# Mutating a nanobody against a DHHA1 domain-containing protein

The target was a DHHA1 domain-containing protein from the human gut metagenome.

Target sequence: MLRNAFEYEIDGHKCLCLNTPYGNSRVFNDKFDEYPMVCKFSYTGLHTWRYTFYSSEKHPDSVDVSVIAKKLGGGGHRSAAGVTLSYNLFEHNS

Starting nanobody, numbered sequentially along the chain: DVQLQESGGGLVQAGGSLRLSCAASGSTISRYLVGWWRQAPGKEREFVARIEINGGTLLADSVKGRFTISIDSAENTLALQMNRLKPEDTAVYYCFAFRRRFYWGQGTQVTVSS

This is the structural model for those sequences.
């Protein structure tokens, strides 16, 4: 599962990302505590993409993921939050 | 980096309309997810509207049916058309752009009187 995970940077925060529709923060196993935040994302059909952010209280630079999600029009809690967008955030179009 | 500057704020009577503009420089605004936040006195900042790179829009429930968000590619600007304004819409309105990072304008004051 995690062999398809990749690192990304969102708003200055290192983020481990995984494309899967299933699970919660447990899909990141031991890696969950090693990152200030992680992101599970998947295509949900009809040109929509669901993003779920998680953060571990054990990480010294843990992110309030609700702040990230709310900025984009989503919501949630400090340790678990989400947003739906109509495009894949992680495509390289620099 | 993109730089953002809001304009169009002011004082308006309840039921009135205003059009806010956000001029982008340093980059093409259509390369970003762009939108508006607002912050009322004594309250936390809240999401108002966004428009995505692919043209998809989202408006907060509190402004649906009254506000419209759009991009003018020729002028490299983001607009917020605000109709049927209410005193509860009184706030500083901030433009934002997102592509890996958030970029913010300095804000424009909107005051809706009874």
């Amino acid at each position: 599962m995690l062999r398809n995970a990749f690192e990304y940077e969102i708003d200055g925060h290192k983020c481990l990302c995984l494309n899967t529709p299933y699970g919660n923060s447990r899909v990141f196993n031991d890696k969950f505590d090693e990152y200030p935040m992680v992101c599970k994302f998947s295509y949900t059909g009809l040109h929509t993409w669901r993003y779920t952010f998680y953060s571990s209280e054990k990480h010294p630079d843990s992110v309030d993921v609700s702040v990230i999600a709310k900025k984009l029009g989503g919501g949630g809690h400090r340790s678990a939050a989400g947003v739906t967008l109509s495009y894949n955030l992680f495509e390289h179009n620099s | 980096d993109v730089q953002l500057q809001e304009s169009g704020g002011g004082l308006v009577q309840a039921g009135g309309s205003l059009r806010l503009s956000c001029a982008a420089s340093g980059s093409t605004i259509s390369r970003y997810l762009v939108g508006w936040w607002r912050q009322a006195p004594g309250k936390e900042r809240e999401f108002v509207a966004r428009i995505e790179i692919n043209g998809g829009t989202l408006l907060a429930d509190s402004v649906k049916g009254r506000f419209t968000i759009s991009i003018d590619s020729a002028e490299n600007t983001l607009a917020l058309q605000m109709n049927r304004l209410k005193p509860e819409d009184t706030a500083v309105y901030y433009c934002f752009a997102f592509r890996r990072r958030f970029y913010w304008g300095q804000g424009t004051q909107v005051t809706v009187s009874s």

All structures and binding changes here were computed, not measured in the lab.

## Round 1

The nanobody received R31L in CDR1 and F102I in CDR3. R31 only grazed target S94, while F102 packed against target D11, K71 and L72.

Our calculations indicated that the pair strongly disfavored complex formation. No reliable binding mode emerged. Isoleucine may have covered less surface than the ring, though R31L could also have contributed.

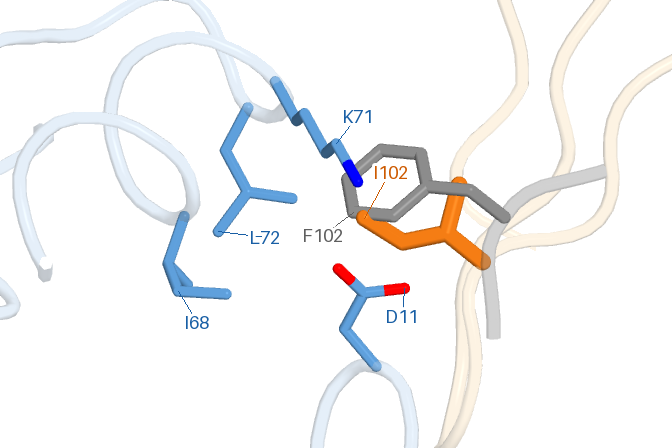
F102I near target D11, K71 and L72, with the old side chain gray, the new one orange and target residues blue. Here and below, any dashes link polar atoms that lie close in one sampled model; a bond that most other predictions lack is treated as absent in the text.

## Round 2

R50M (CDR2) came with F96T (CDR3). R50 hydrogen-bonded to the target backbone at L72 and T84 and rested on L85; F96 brushed target K71.

Binding was expected to fall sharply relative to the running best, and the model could not place the nanobody confidently. Methionine cannot donate arginine's hydrogen bonds, which was a plausible cause.

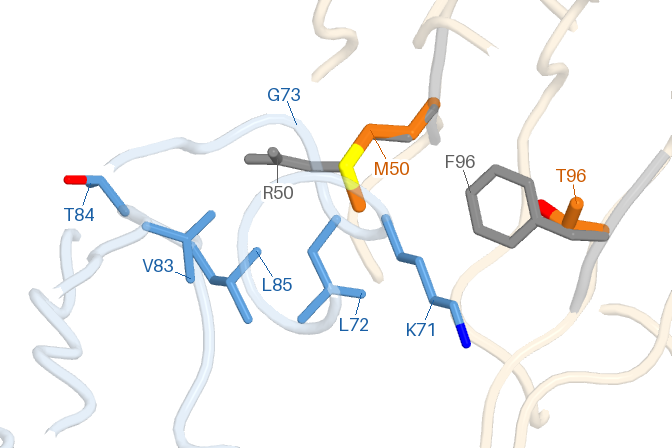
R50M and F96T, overlaid on the earlier pose, near target K71, L72 and T84.

## Round 3

F96Y, R100N and F102I all changed CDR3. F96 and F102 had the contacts described above, while R100 lay against target Y8 and shared a backbone hydrogen bond with target D11.

With these applied, binding was presumably much reduced, and the pose was uncertain. F102I, shared with round 1, was a suspect.

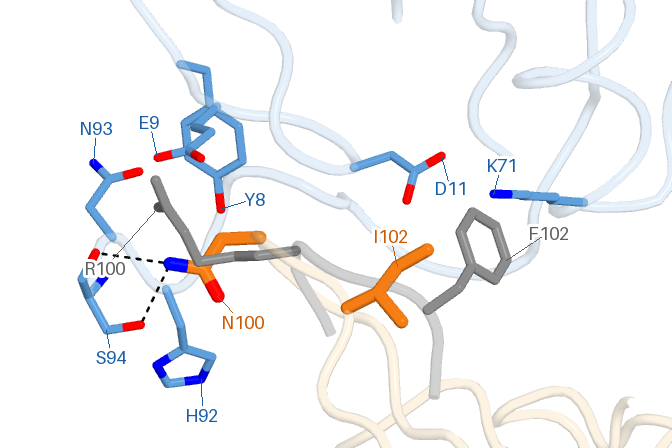
R100N and F102I near target Y8, D11 and K71.

## Round 4

I53P changed a CDR2 residue that packed against target Y87.

Our calculations indicated that it strongly favored complex formation, and it became the running best. P53 still met Y87, while nanobody L58 lost contact with target G73. These contacts did not explain the gain. Proline restricts the backbone, so it may have held CDR2 in a suitable shape.

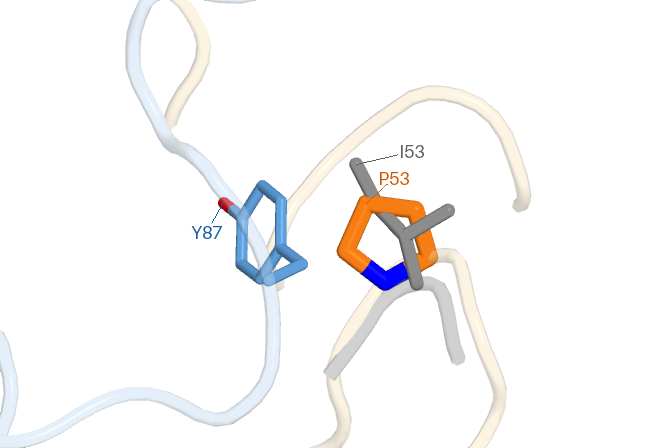
I53P beside target Y87.

## Round 5

L33R (CDR1) and N54T (CDR2) joined F102P. L33 sat against target L72, L85 and Y87, and N54 hydrogen-bonded to the backbone of target S86. F102 now had a backbone hydrogen bond to target D11 besides its packing.

Binding was expected to drop far below the running best, with no dependable pose. Arginine probably suited the hydrophobic patch poorly, and proline lacks both an aromatic ring and a backbone NH.

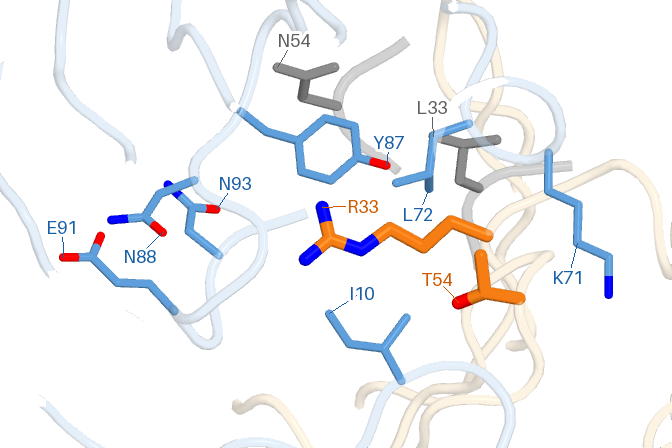
L33R and N54T with target L72, Y87 and N88.

## Round 6

E52V (CDR2) was paired with R100L. E52 packed along target L85, S86 and Y87 and hydrogen-bonded to both the backbone and side chain of S86. R100 contacted target Y8 and D11.

With this pair, binding was presumably far weaker, and no convincing complex formed. Valine's side chain cannot hydrogen-bond, so losing the grip on S86 was a likely factor.

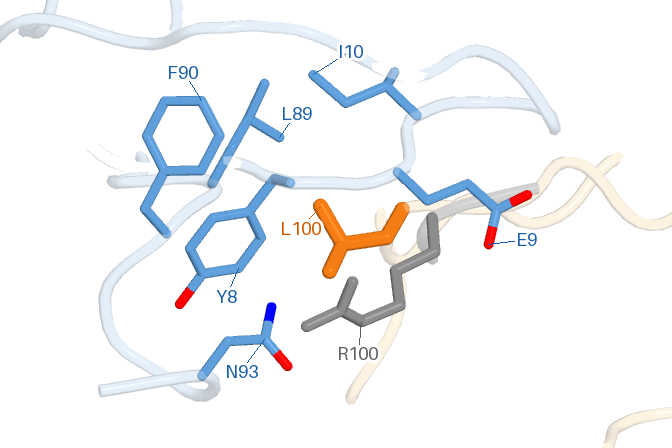
R100L near target Y8, E9 and I10.

## Round 7

Next came R50N, N54Q and F102L. R50 bonded to the target backbone at L72 and T84, N54 to that of S86, and F102 lay against target D11, K71 and L72.

Our calculations indicated that the trio heavily disfavored complex formation, leaving the pose unresolved. Asparagine may have been too short to replace R50, and leucine a poor substitute for the ring.

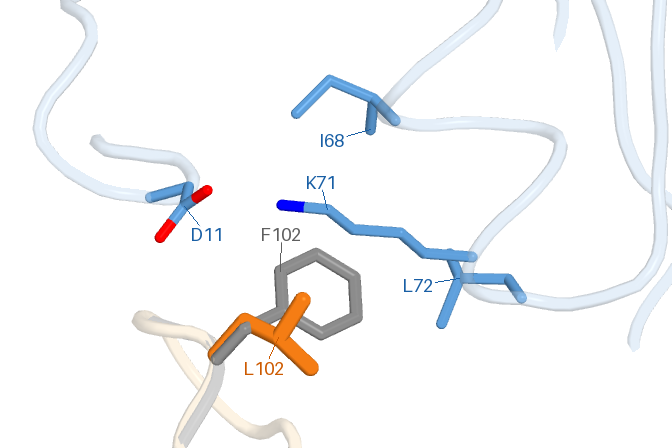
F102L, overlaid on the earlier pose, near target D11, K71 and L72.

## Round 8

R101K and F102H changed CDR3 neighbors. R101 formed a salt bridge with target E9 and packed on D11, while F102 reached target D11, K71 and L72.

Binding was expected to decrease relative to the running best. K101 lost the salt bridge, and H102 added a hydrogen bond to D11 but left L72. Nanobody L33, W37 and F47 also lost contacts, although L58 regained target G73. The more polar ring may have loosened the packing around L72.

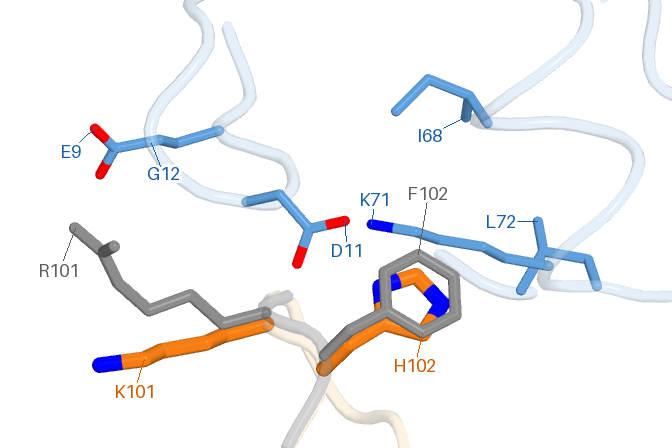
R101K and F102H near target E9, D11 and L72.

## Round 9

R31Y, G56D and R99T touched one CDR each. R31 had no steady contact, G56 skimmed target S86, and R99 skimmed target S94.

With these applied, binding was presumably enhanced, and all were carried forward. D56 packed against and hydrogen-bonded to S86, Y31 grazed target H92, and T99 lightly met target Y8, L89 and N93. The S86 bond may have helped, but no mutation was tested separately. R101's salt bridge and F102's backbone bond disappeared, so neither seemed essential.

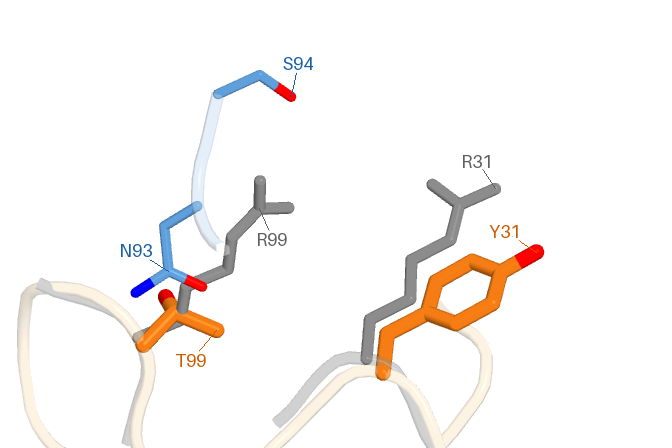
R31Y and R99T near target N93 and S94.

## Round 10

N54T was combined with R100E. N54 bonded to the backbone of target S86, and R100 met target Y8 and the D11 backbone.

Our calculations indicated that the pair favored complex formation, giving a new running best. T54 packed on S86 and hydrogen-bonded to it, while D56 lost its bond there. E100 kept R100's contacts despite the reversed charge. Y31 gained packing and a hydrogen bond with target H92, perhaps outweighing the contacts that L33 and F98 lost with target Y87 and I10. N54T's presence here suggested that round 5 had suffered mainly from its other mutations.

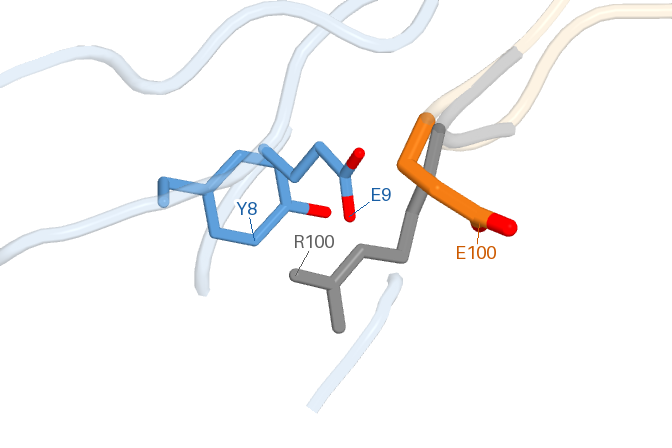
R100E beside target Y8 and E9.

## Round 11

Y31K came with E52Y. Y31 packed against and hydrogen-bonded with target H92, while E52 held target L85 through Y87.

Binding was expected to decline steeply from the running best, and no trustworthy pose remained. Lysine removed the ring beside H92, and tyrosine probably could not reproduce the carboxylate's bonds to S86.

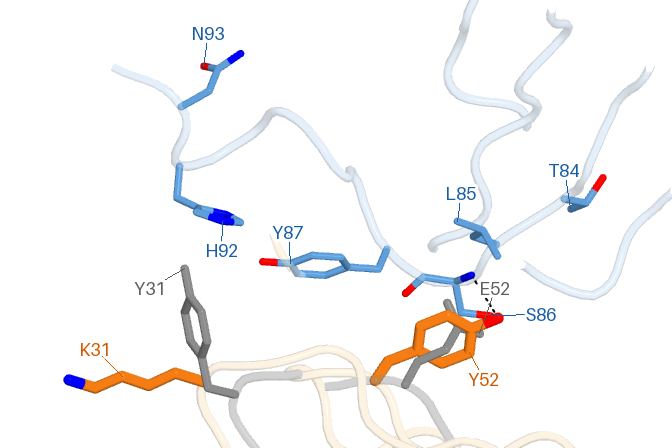
Y31K and E52Y near target S86, Y87 and H92.

## Round 12

R50Y, E52W and F102Y replaced the residues bonding to target L72, T84 and S86, plus the ring against target D11, K71 and L72.

With these applied, binding was presumably greatly reduced, and the nanobody's placement was uncertain. Bulky aromatics may have crowded the site while disrupting CDR2's hydrogen bonds.

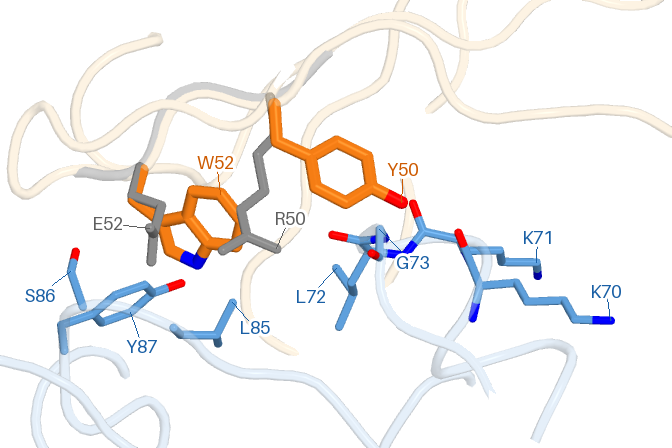
R50Y and E52W, overlaid on the earlier pose, near target L72, L85 and S86.

## Round 13

Y31N was paired with T99V. Y31 engaged target H92, and T99's backbone hydrogen-bonded to target N93.

Our calculations indicated that the pair strongly disfavored complex formation. N31 and V99 only brushed those residues, although L33 regained target Y87. Both hydrogen-bonding contacts with this target helix had gone, which probably mattered. Valine retains the same backbone groups, so its loss may have reflected a shifted loop.

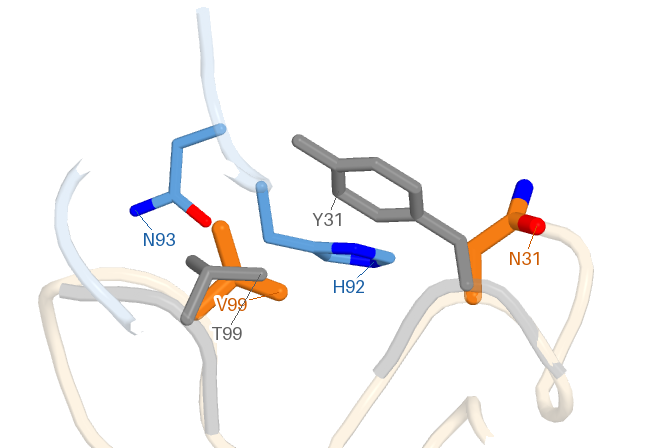
Y31N and T99V near target H92 and N93.

## Round 14

F96Y added a hydroxyl to a CDR3 ring that made only glancing contact with target K71.

Binding was expected to decrease relative to the running best. Y96 gained a hydrogen bond to the K71 backbone, so the contacts did not explain the decline. Stripping water from the hydroxyl may have cost more than the bond returned.

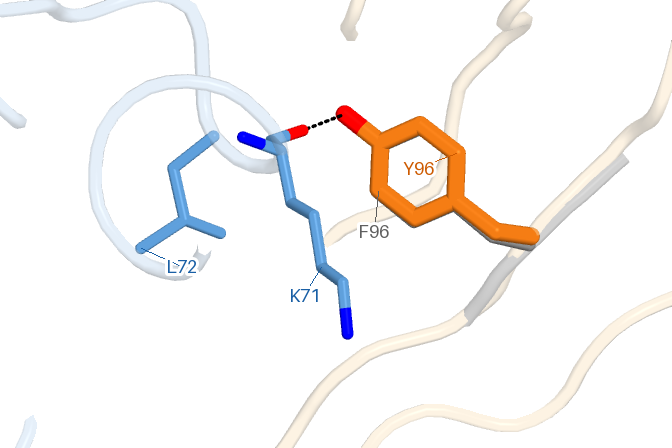
F96Y beside target K71 and L72.

## Round 15

Y31E, R50Y and F102Y were tested together. Y31 held target H92, R50 the target backbone at L72 and T84, and F102 the surface of target D11, K71 and L72.

With these applied, binding was presumably much weaker, with no credible pose. Several likely anchors changed at once, so the cause could not be assigned.

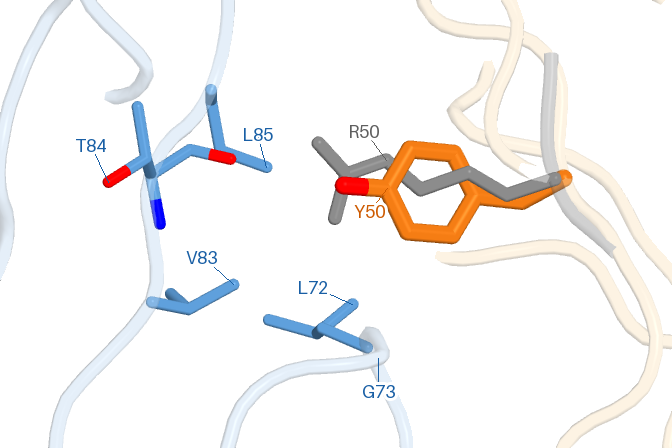
R50Y, overlaid on the earlier pose, near target L72, T84 and L85.

## Round 16

E52I and P53F altered adjacent CDR2 residues. E52 hydrogen-bonded to target S86, and P53 nestled against target Y87 and H92.

Our calculations indicated that the pair sharply disfavored complex formation, and the binding mode was unclear. Isoleucine removed the polar group, while phenylalanine may have freed the loop or crowded its neighbors.

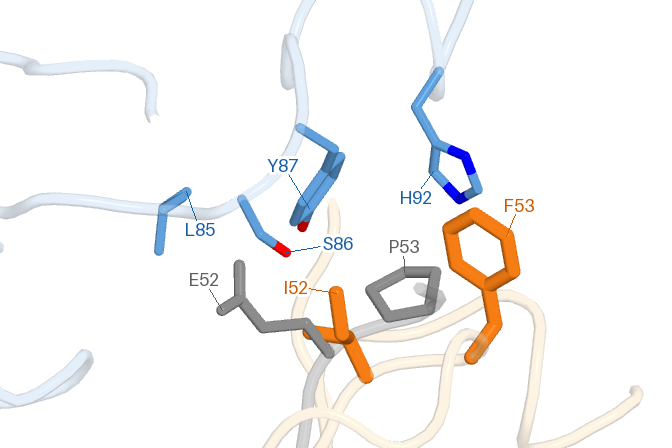
E52I and P53F, overlaid on the earlier pose, near target S86, Y87 and H92.

## Round 17

L33Y, E52P and F98Y spanned the CDRs. L33 packed against target L72 and L85, E52 bonded to target S86, and CDR3's F98 met target L72 and L89.

Binding was expected to fall far below the running best, without a reliable pose. The tyrosines may have brought unwelcome bulk and polarity to these leucines, and proline could not replace E52's hydrogen bonds.

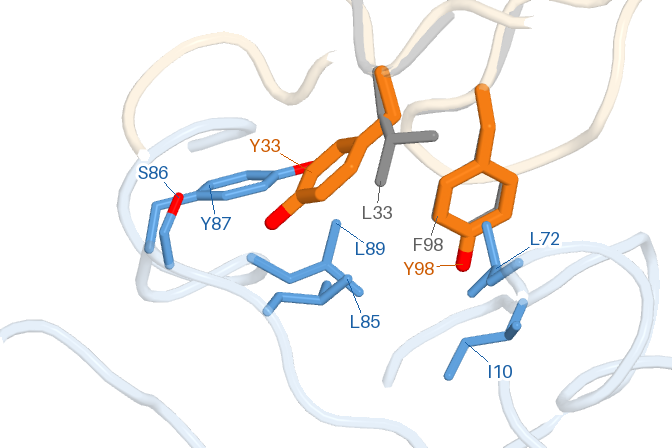
L33Y and F98Y near target L72, L85 and L89.

## What the predictions favor

The best design came from round 10 and carried R31Y, I53P, N54T, G56D, R99T and R100E. It had a confidently modelled interface and was predicted to bind far better than the start.

Final sequence: DVQLQESGGGLVQAGGSLRLSCAASGSTISYYLVGWWRQAPGKEREFVARIEPTGDTLLADSVKGRFTISIDSAENTLALQMNRLKPEDTAVYYCFAFTERFYWGQGTQVTVSS

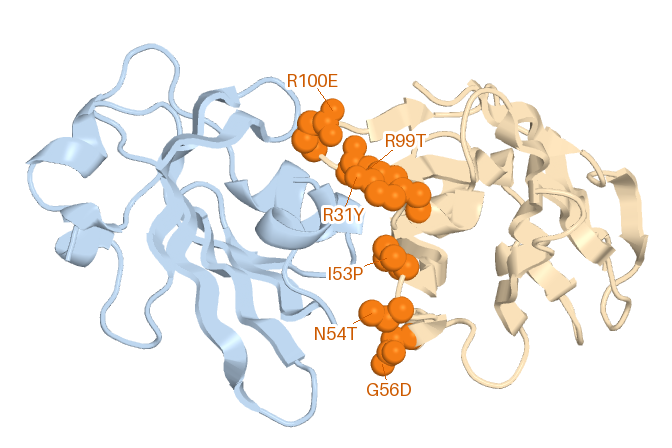
The final complex, with the target pale blue, the nanobody pale orange and mutated side chains as orange spheres.

The predictions favored hydrophobic coverage of target K71, L72, L85 and L89, supplied by nanobody L33, F98 and F102 and framework W37, F47 and W104. Beside that patch, they favored a long hydrogen-bond donor, R50, for the target backbone, and a carboxylate, E52, for target S86, supported by a small polar T54. Proline at nanobody position 53, against target Y87, was the only gain isolated to one mutation. At the edge, the predictions favored aromatic Y31 against target H92 and T99 by target N93. Nanobody position 100 reached target D11 through its backbone and tolerated either charge.

The predictions argued against replacing R50, E52 or F102, or swapping out Y31 once installed. Every such variant fared worse, though always alongside other mutations. They also discouraged adding polarity around target K71 and L72, where even a new hydrogen bond, as with F96Y, came with weaker predicted binding.